The surface this nanobody covers is part helix and part loop. It belongs to a CDI immunity protein domain-containing protein from Pseudomonadota. The helices offer a mix of hydrophobic and polar side chains, while the loops and neighboring strands offer glycine backbone and acidic groups.

Here is the target: MKNNIFLNLNKKSINNNHFVISIFFETIYQFETKDTLLECFKNITTTGHFGVIGAQYEKIDATRWIGDYEEVNGFEYIDKAPSIYFSVGDDFNPEELIIPINLAYHYFNIAISDFLIAHPEYQKKCKEIQKTYSQTNCSLHET

And here is the starting nanobody: EVQLVESGGGVVQPGGSLRLSCVASRIIDLLLMTAWYRQTPGNQRDWLATIYIFGTTRYADSVKGRFTVSRDNAKNTVYLQMNSLRPEDTALYYCRDSLNNYWGQGTLVTVSS

Predicted starting complex, target first:
Amino acid sequence: MKNNIFLNLNKKSINNNHFVISIFFETIYQFETKDTLLECFKNITTTGHFGVIGAQYEKIDATRWIGDYEEVNGFEYIDKAPSIYFSVGDDFNPEELIIPINLAYHYFNIAISDFLIAHPEYQKKCKEIQKTYSQTNCSLHET
Amino acid sequence: EVQLVESGGGVVQPGGSLRLSCVASRIIDLLLMTAWYRQTPGNQRDWLATIYIFGTTRYADSVKGRFTVSRDNAKNTVYLQMNSLRPEDTALYYCRDSLNNYWGQGTLVTVSS
Repeated sequence: MKNNIFLNLNKKSINNNHFVISIFFETIYQFETKDTLLECFKNITTTGHFGVIGAQYEKIDATRWIGDYEEVNGFEYIDKAPSIYFSVGDDFNPEELIIPINLAYHYFNIAISDFLIAHPEYQKKCKEIQKTYSQTNCSLHET
Repeated sequence: EVQLVESGGGVVQPGGSLRLSCVASRIIDLLLMTAWYRQTPGNQRDWLATIYIFGTTRYADSVKGRFTVSRDNAKNTVYLQMNSLRPEDTALYYCRDSLNNYWGQGTLVTVSS
């Protein structure tokens, strides 16, 4: 059993009642390779989806039928902002969450920083990935 | 060929307590993400509780405050402590390994006067 490295992420996500985010990264870190976790960090700004057993996310395509999401915590965000769906745990009773994509970028930036503290040998890869978070996160000052 | 084995079921009076155990029959994988379910005849299995890798617990509203899920990593065992039992808690109780999609055979709990 690996140590829990996501201390700063967990503090933020739990304080926002987004425990699904905590379980998501804990599951991947515990059961997958570091390279797989790096793909998880990258995919949110490229393909917009990622999945392993017990942890997945998917950007919500506004052109698709959204009835499957209607009971998910955060469903109200779909009509307000570009959003992303998270699912963790077993397929019989997963924990699910929808959040705005810009909030997900914020969580991912904290998570990758926690990972870098624990694994400083990944500094170049992590910094490259973190640049994509700021490049895709359009601020209000830029509108 | 890994099987999950539930134990600790039995007959108990209303208001009583039982502790169920869930263990893998072969000790290759740790029970790090485990859920408890129960089933009555003719119904679907109802989710009760889940314990996640680092000890976060989640409960169905019907058992919150009465049931507690816990894990002993040294014994590779997950427990369900059931307090203040009611006749409607009578069911076959299953544990499930959420990562490997594996079920136990069930342990019967009967709550009756």

All the structures and binding outcomes we will see are computational estimates, and none has been measured. Residues are numbered sequentially along each chain, with no antibody numbering scheme.

At the start, the binder's CDR1 reaches target Gln30, Phe31 and Gly89, and its CDR2 lies along the helical face from Phe19 to Phe31. Binder Arg58 and Arg96 form salt bridges with target Glu95 and Asp90/Asp91, respectively. Each step mutates the best design so far, which we call the current lead, and is compared with it.

## Step 1: L30P/T56Y/S98I

We begin with L30P/T56Y/S98I, and predicted binding is stronger. In CDR2, Thr56 touches only target Ile23, whereas the tyrosine ring also reaches Phe19, plausibly covering more hydrophobic surface. In CDR3, Ile98 gives up serine's hydrogen bond to target Asp90 but still rests against that residue. Binder position 30 has no steady contact before or after. We cannot divide the credit, and all three mutations go forward.

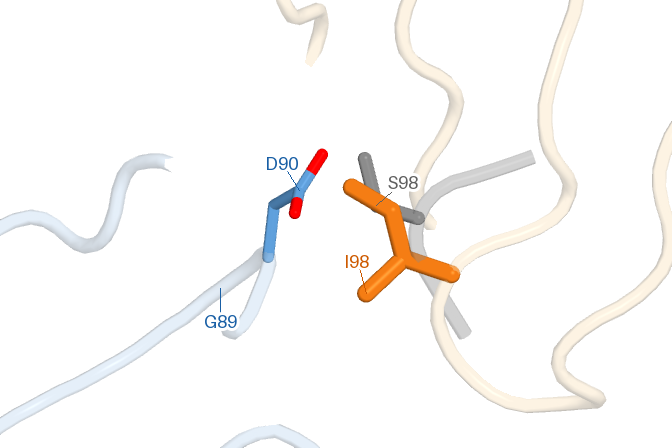
S98I is shown beside target Gly89 and Asp90, with the old side chain in gray, the new one in orange and target residues in blue. Dashes in these pictures mark polar contacts in a single prediction; the text follows the consensus of the predictions, so the two can differ.

## Step 2: Y52R/F54V/N100I

Y52R/F54V/N100I is strongly disfavored by the calculation. The variant has no reliable pose, so we reason from the current lead. There, binder Tyr52 lies against target Ile23, Val88, Gly89 and Glu95, while binder Phe54 meets target Asn4, Ser22 and Glu26, and binder Asn100 touches target Phe31. A flexible, charged arginine may be a poor substitute for a ring that spans helix and strand, though the other mutations could contribute. None is kept.

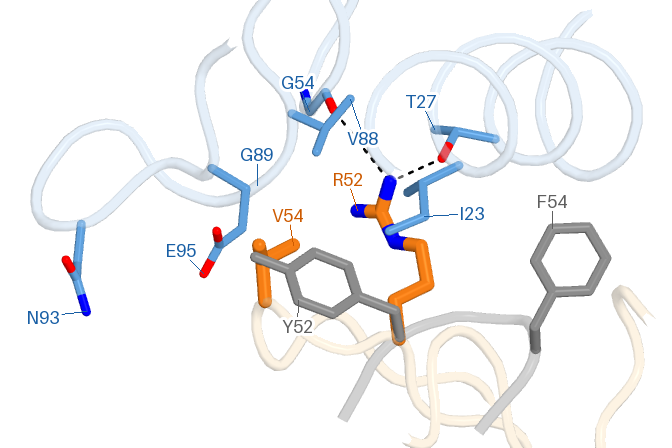
Y52R/F54V is shown with target residues including Ile23, Val88, Gly89 and Glu95.

## Step 3: M33Q/I53P

With M33Q/I53P, the modelled interaction gets stronger. In CDR1, Met33 simply leans on target Gly89. Glutamine is about as long but ends in an amide, and it hydrogen bonds to target Thr27 and to the backbone of Gly54 and Gly89. In CDR2, Pro53 keeps isoleucine's contact with target Glu26 and trades Thr27 and Gln30 for Ile23. Satisfying the target's polar groups is an attractive explanation, although proline may also help by stiffening the loop. This becomes the current lead.

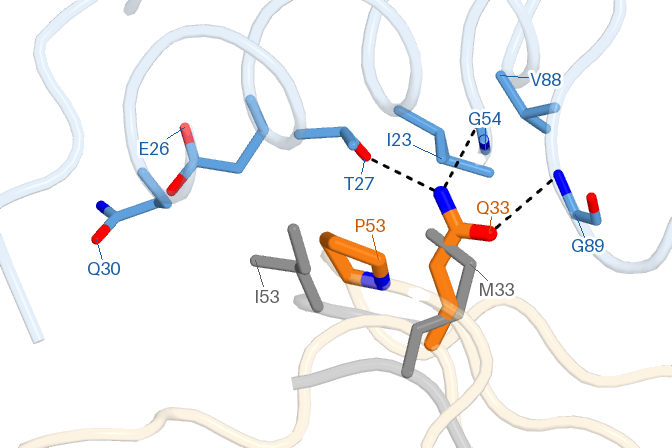
M33Q/I53P appears with target Ile23, Glu26, Thr27, Gly54 and Gly89.

## Step 4: L32T/Q33Y

L32T/Q33Y is predicted to be severely damaging, and the binder can no longer be placed with confidence. In the current lead, Leu32 touches target Gln30, and threonine is shorter and more polar. Tyrosine probably cannot reproduce the hydrogen bonds of binder Gln33, and its ring may be too bulky for the space beside the target's glycines. We keep Leu32 and Gln33.

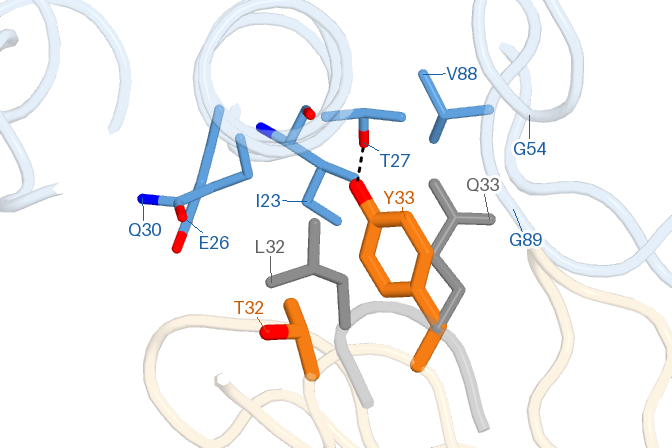
L32T/Q33Y is drawn near target Thr27, Gln30, Gly54 and Gly89.

## Step 5: L32F/F54Y/R58L

L32F/F54Y/R58L gives a much poorer predicted binder, with no dependable structure to inspect. Leucine cannot form the salt bridge that binder Arg58 makes with target Glu95. Meanwhile, binder position 32 gains a ring beside target Gln30, and binder position 54 gains a hydroxyl where it meets target Asn10, Ser22, Ile23 and Glu26. Either lost charge or crowding could be responsible, and the current lead stays.

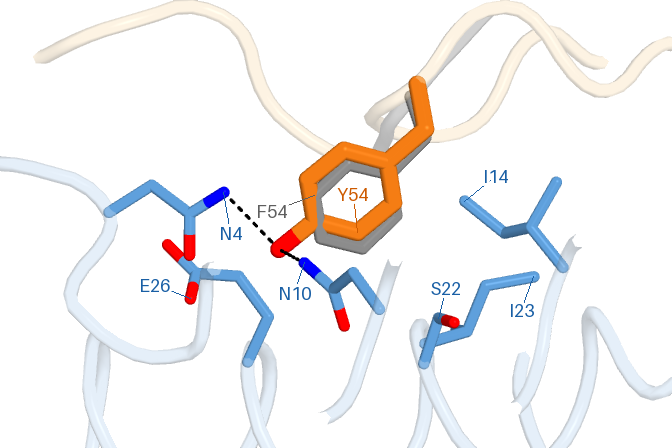
F54Y is shown among target Asn10, Ser22, Ile23 and Glu26.

## Step 6: F54Y/R58L/I98V

For F54Y/R58L/I98V, predicted binding is far weaker, and again no trustworthy pose emerges. This time binder Leu32 is untouched, and Ile98, which sits against target Asp90, is trimmed by a carbon. Since this step and the previous one share F54Y/R58L, suspicion falls on that pair, without telling us which member matters. The variant is set aside.

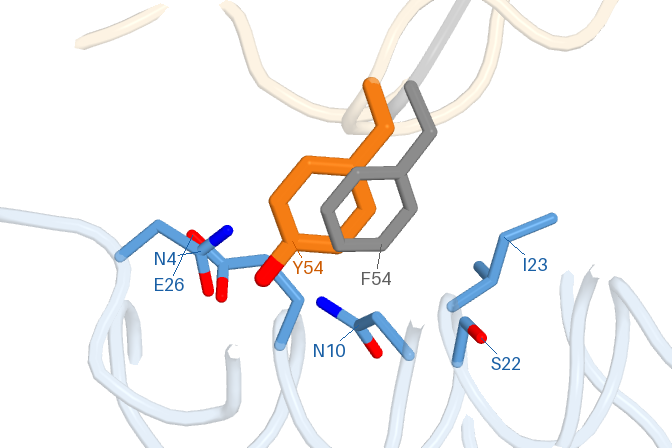
F54Y, laid onto the earlier design's pose, is shown with target Asn10, Ser22, Ile23 and Glu26.

## Step 7: L32I/F54L

L32I/F54L is favored by the calculation. Binder Ile32 keeps the contact with target Gln30 and adds Phe31, a natural partner for an aliphatic side chain. Binder Leu54 stays against target Ser22 and Glu26 but lets go of Asn10 and Ile23, and binder Tyr56 loses a hydrogen bond to target Glu95. Perhaps leucine fits the helix more comfortably than a ring, but the contacts alone do not explain the gain. Both mutations are carried forward.

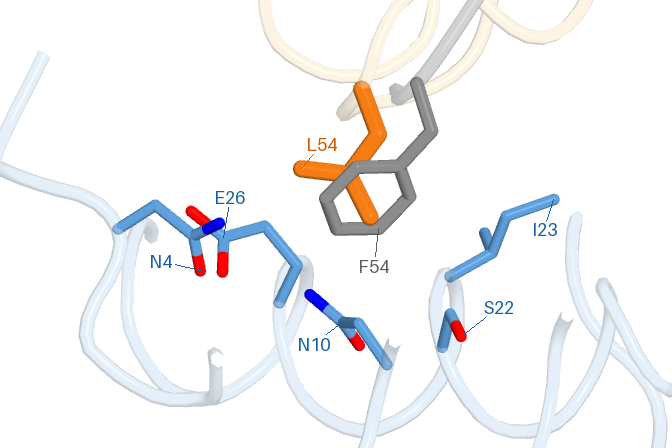
F54L appears beside target Asn10, Ser22, Ile23 and Glu26.

## Step 8: Y56V/R58K/N100L

Next comes Y56V/R58K/N100L, and the modelled interaction gets weaker. Binder Tyr56 covers a hydrophobic patch made of target Ile14, Phe19 and Ile23, of which valine reaches only Ile23. Binder Lys58 preserves the salt bridge to target Glu95, and binder Leu100 still touches target Phe31. The uncovered patch is therefore the likeliest cause, and the current lead is unchanged.

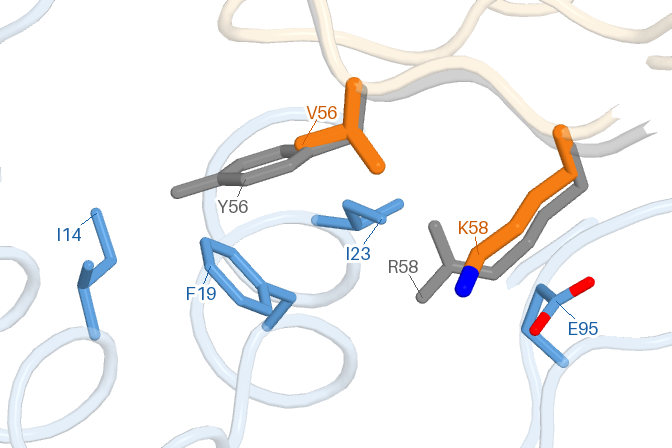
Y56V/R58K is drawn with target Ile14, Phe19, Ile23 and Glu95.

## Step 9: D29G/N100R/N101Q

D29G/N100R/N101Q is predicted to be advantageous. In CDR3, Asn101 has no steady partner, but glutamine, longer by a methylene, reaches target Ile53. Binder Arg100 touches target Phe31 just as asparagine does, and binder position 29 makes no lasting contact either way. The extra reach may help, as may a more positive binder facing a site with acidic residues. All three mutations join the current lead.

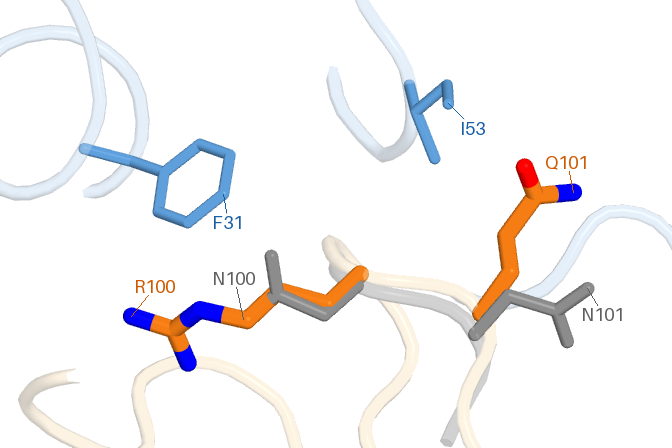
N100R/N101Q is shown next to target Phe31 and Ile53.

## Step 10: R58K/R100N

R58K/R100N is predicted to be tolerated, with about the same outcome as the current lead. Binder Lys58 loses arginine's contact with target Phe19 but holds the salt bridge to Glu95, suggesting that charge matters more here than exact shape. Binder Asn100 still meets target Phe31, which hints that Arg100 is not the main source of the previous gain. The current lead retains both arginines.

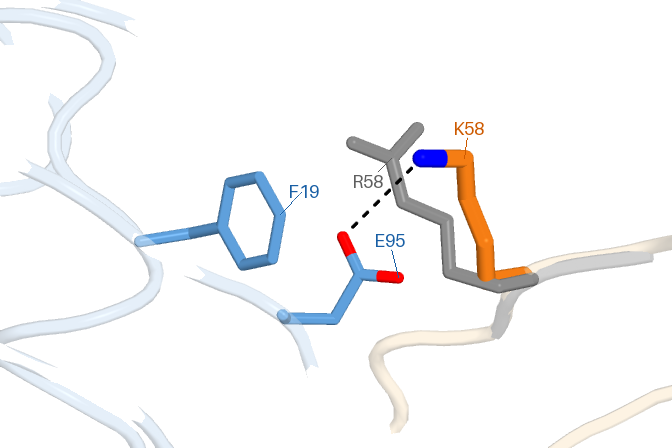
R58K appears with target Phe19 and Glu95.

## Step 11: Y56V/R58V/L99H

With Y56V/R58V/L99H, predicted binding is much weaker. Binder Val56 no longer reaches target Ile14, and binder Val58 touches target Glu95 without a charge to pair with it. In CDR3, His99 stays on target Phe31 and gains a hydrogen bond to the backbone of target Ile53, but loses leucine's contact with Thr27. The new bond apparently cannot offset the lost packing and salt bridge, so nothing is carried forward.

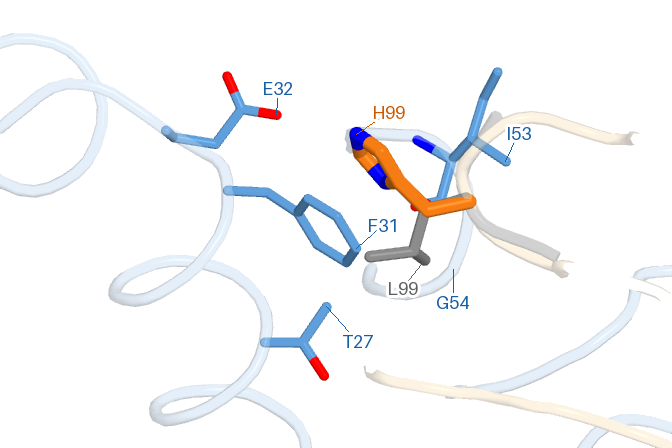
L99H is shown among target Thr27, Phe31 and Ile53.

## Step 12: I98Y/L99Y

The calculation heavily disfavors I98Y/L99Y and finds no convincing placement for it. In the current lead, Ile98 lies against target Gly89 and Asp90, and Leu99 against target Thr27 and Phe31. Adjacent tyrosines may be more than this space between loop and helix can hold. The aliphatic pair stays.

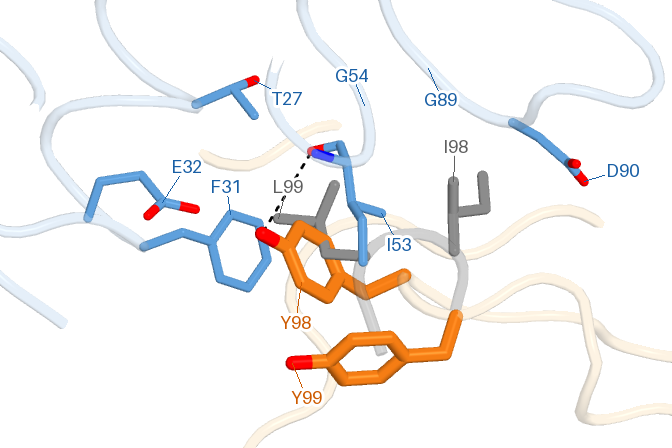
I98Y/L99Y is drawn with target Thr27, Phe31, Gly89 and Asp90.

## Step 13: Y52N/L54S/Y56M

Y52N/L54S/Y56M makes a far poorer predicted binder, whose pose is uncertain. CDR2 gives up the ring at position 52 that spans target Ile23 and Val88, the leucine beside target Ser22 and Glu26, and the ring over target Ile14 and Phe19. Small polar residues and a flexible methionine probably cannot supply the same broad nonpolar surface. We stay with the current lead.

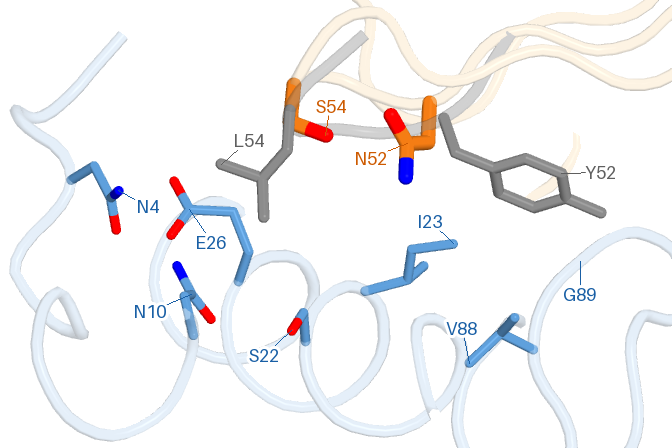
Y52N/L54S, laid onto the earlier design's pose, appears with target Ser22, Ile23, Glu26 and Val88.

## Step 14: P53Q/Y56L/L99Y

P53Q/Y56L/L99Y is predicted to be damaging. New hydrogen bonds do form, from binder Gln53 to the backbone of target Glu26 and from binder Tyr99 to target Glu32. But position 99 leaves target Thr27, binder Leu56 misses target Ile14, and the unmutated binder Gln33 loses its bonds to target Gly54 and Gly89. Bonds gained in one place may thus cost better ones elsewhere. These mutations are dropped.

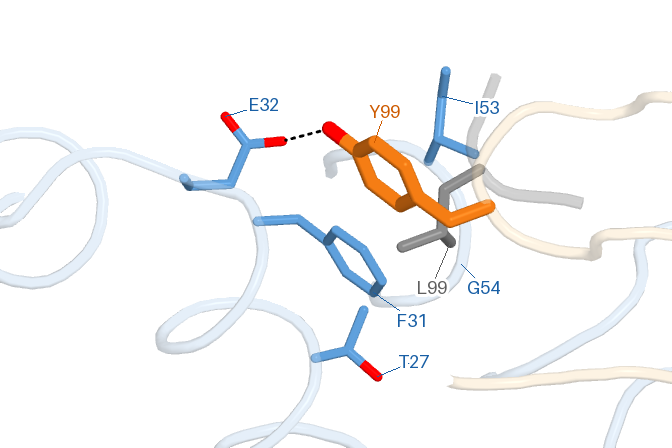
L99Y is shown beside target Thr27, Phe31, Glu32 and Ile53.

## Step 15: R58M/I98K/R100Y

R58M/I98K/R100Y is sharply disfavored by the calculation, leaving no reliable contacts to read. Methionine removes the charge facing target Glu95, and tyrosine replaces the arginine beside target Phe31. Lysine at binder position 98 might seem a good match for target Asp90, but binder Arg96 already pairs with that residue, and another charge close by may be hard to accommodate. The current lead stands.

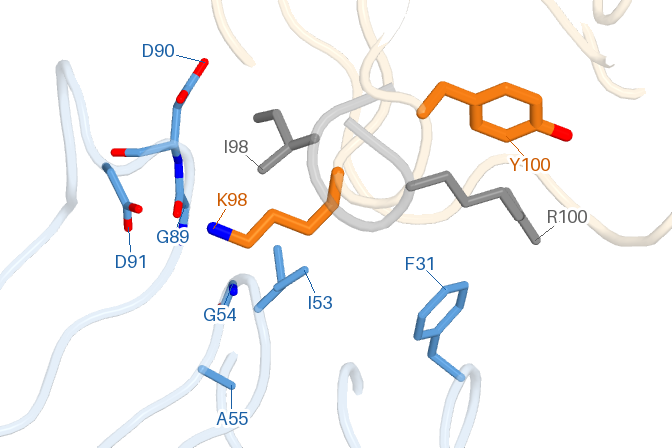
I98K/R100Y, laid onto the earlier design's pose, is drawn with target Phe31, Gly89, Asp90 and Asp91.

## Step 16: P53V/R96K/L99F

After P53V/R96K/L99F, the modelled interaction gets much weaker. Binder Val53 keeps target Glu26 and adds Ile23, and binder Lys96 maintains the salt bridge to target Asp90. Binder Phe99 stays on target Phe31 but swaps Thr27 for Ile53. As in step 14, binder Gln33 loses its backbone hydrogen bonds. Both variants replace Pro53 and put a ring at position 99, so either change might disturb that network. We keep none of these mutations.

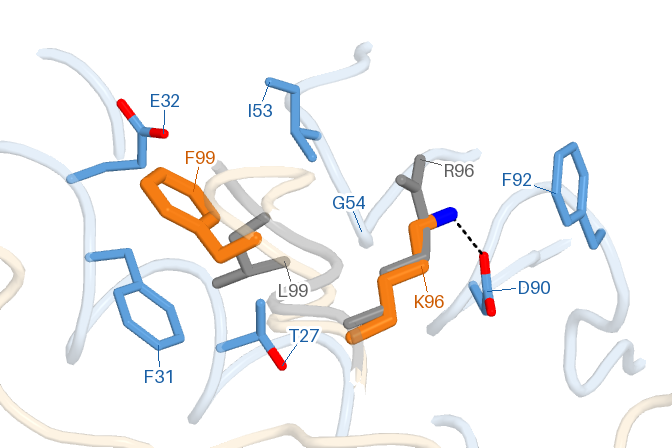
R96K/L99F appears with target Thr27, Phe31, Ile53, Asp90 and Phe92.

## Step 17: P30I/Y52S

P30I/Y52S is predicted to be highly damaging, and its binding geometry is unresolved. Binder Pro30 touches only target Met1, whereas binder Tyr52 spans target Ile23, Val88, Gly89 and Glu95. Serine is too small to cover that surface, which makes it the likelier culprit, though the mutations are not tested apart. The current lead is retained.

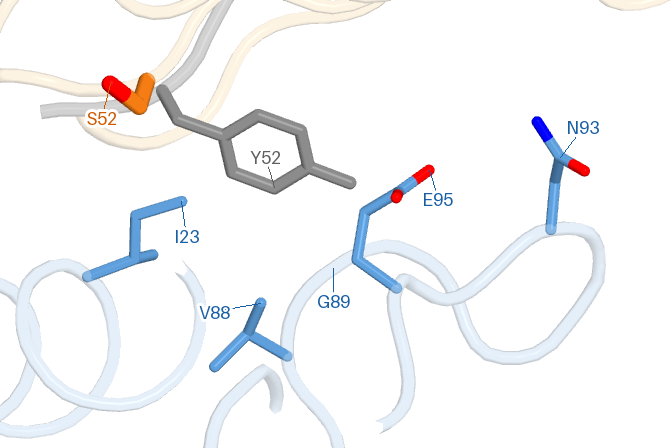
Y52S, laid onto the earlier design's pose, is shown with target Ile23, Val88, Gly89 and Glu95.

## What this target wants

The best design overall is the one from step 9, carrying D29G/L30P/L32I/M33Q/I53P/F54L/T56Y/S98I/N100R/N101Q. It is a far better predicted binder than the start, and its interface is modelled with confidence.

Here is its sequence: EVQLVESGGGVVQPGGSLRLSCVASRIIGPLIQTAWYRQTPGNQRDWLATIYPLGYTRYADSVKGRFTVSRDNAKNTVYLQMNSLRPEDTALYYCRDILRQYWGQGTLVTVSS

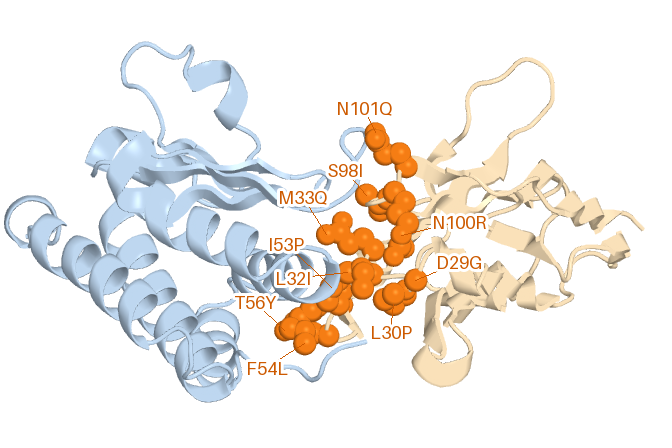
The whole final complex is shown with the target in pale blue, the binder in pale orange and side chains that differ from the start as orange spheres.

Because the mutations come in groups, our lessons about single positions are inferences. In CDR2, the predictions favor broad aromatic side chains, with Tyr52 across target Ile23 and Val88, and Tyr56 over target Ile14, Phe19 and Ile23. Between them, they favor compact Pro53 and Leu54 beside target Glu26. In CDR1, they favor an aliphatic residue at position 32 and a glutamine at 33 that bonds to target Thr27 and the backbone of Gly54 and Gly89.

The favored designs also hold positive charges at binder positions 58 and 96, opposite target Glu95 and Asp90, and lysine appears acceptable at 58. In CDR3, they place Ile98 against target Gly89 and Asp90 and Leu99 against target Thr27 and Phe31. Binder Gln101 reaches target Ile53, while position 100 seems to accept arginine or asparagine.

What the predictions advise against is removing the binder's rings at 52 or 56, neutralizing 58, or putting rings at 33, 98 or 99. They favor adding a new contact only when the existing hydrophobic cover, salt bridges and backbone hydrogen bonds are largely preserved.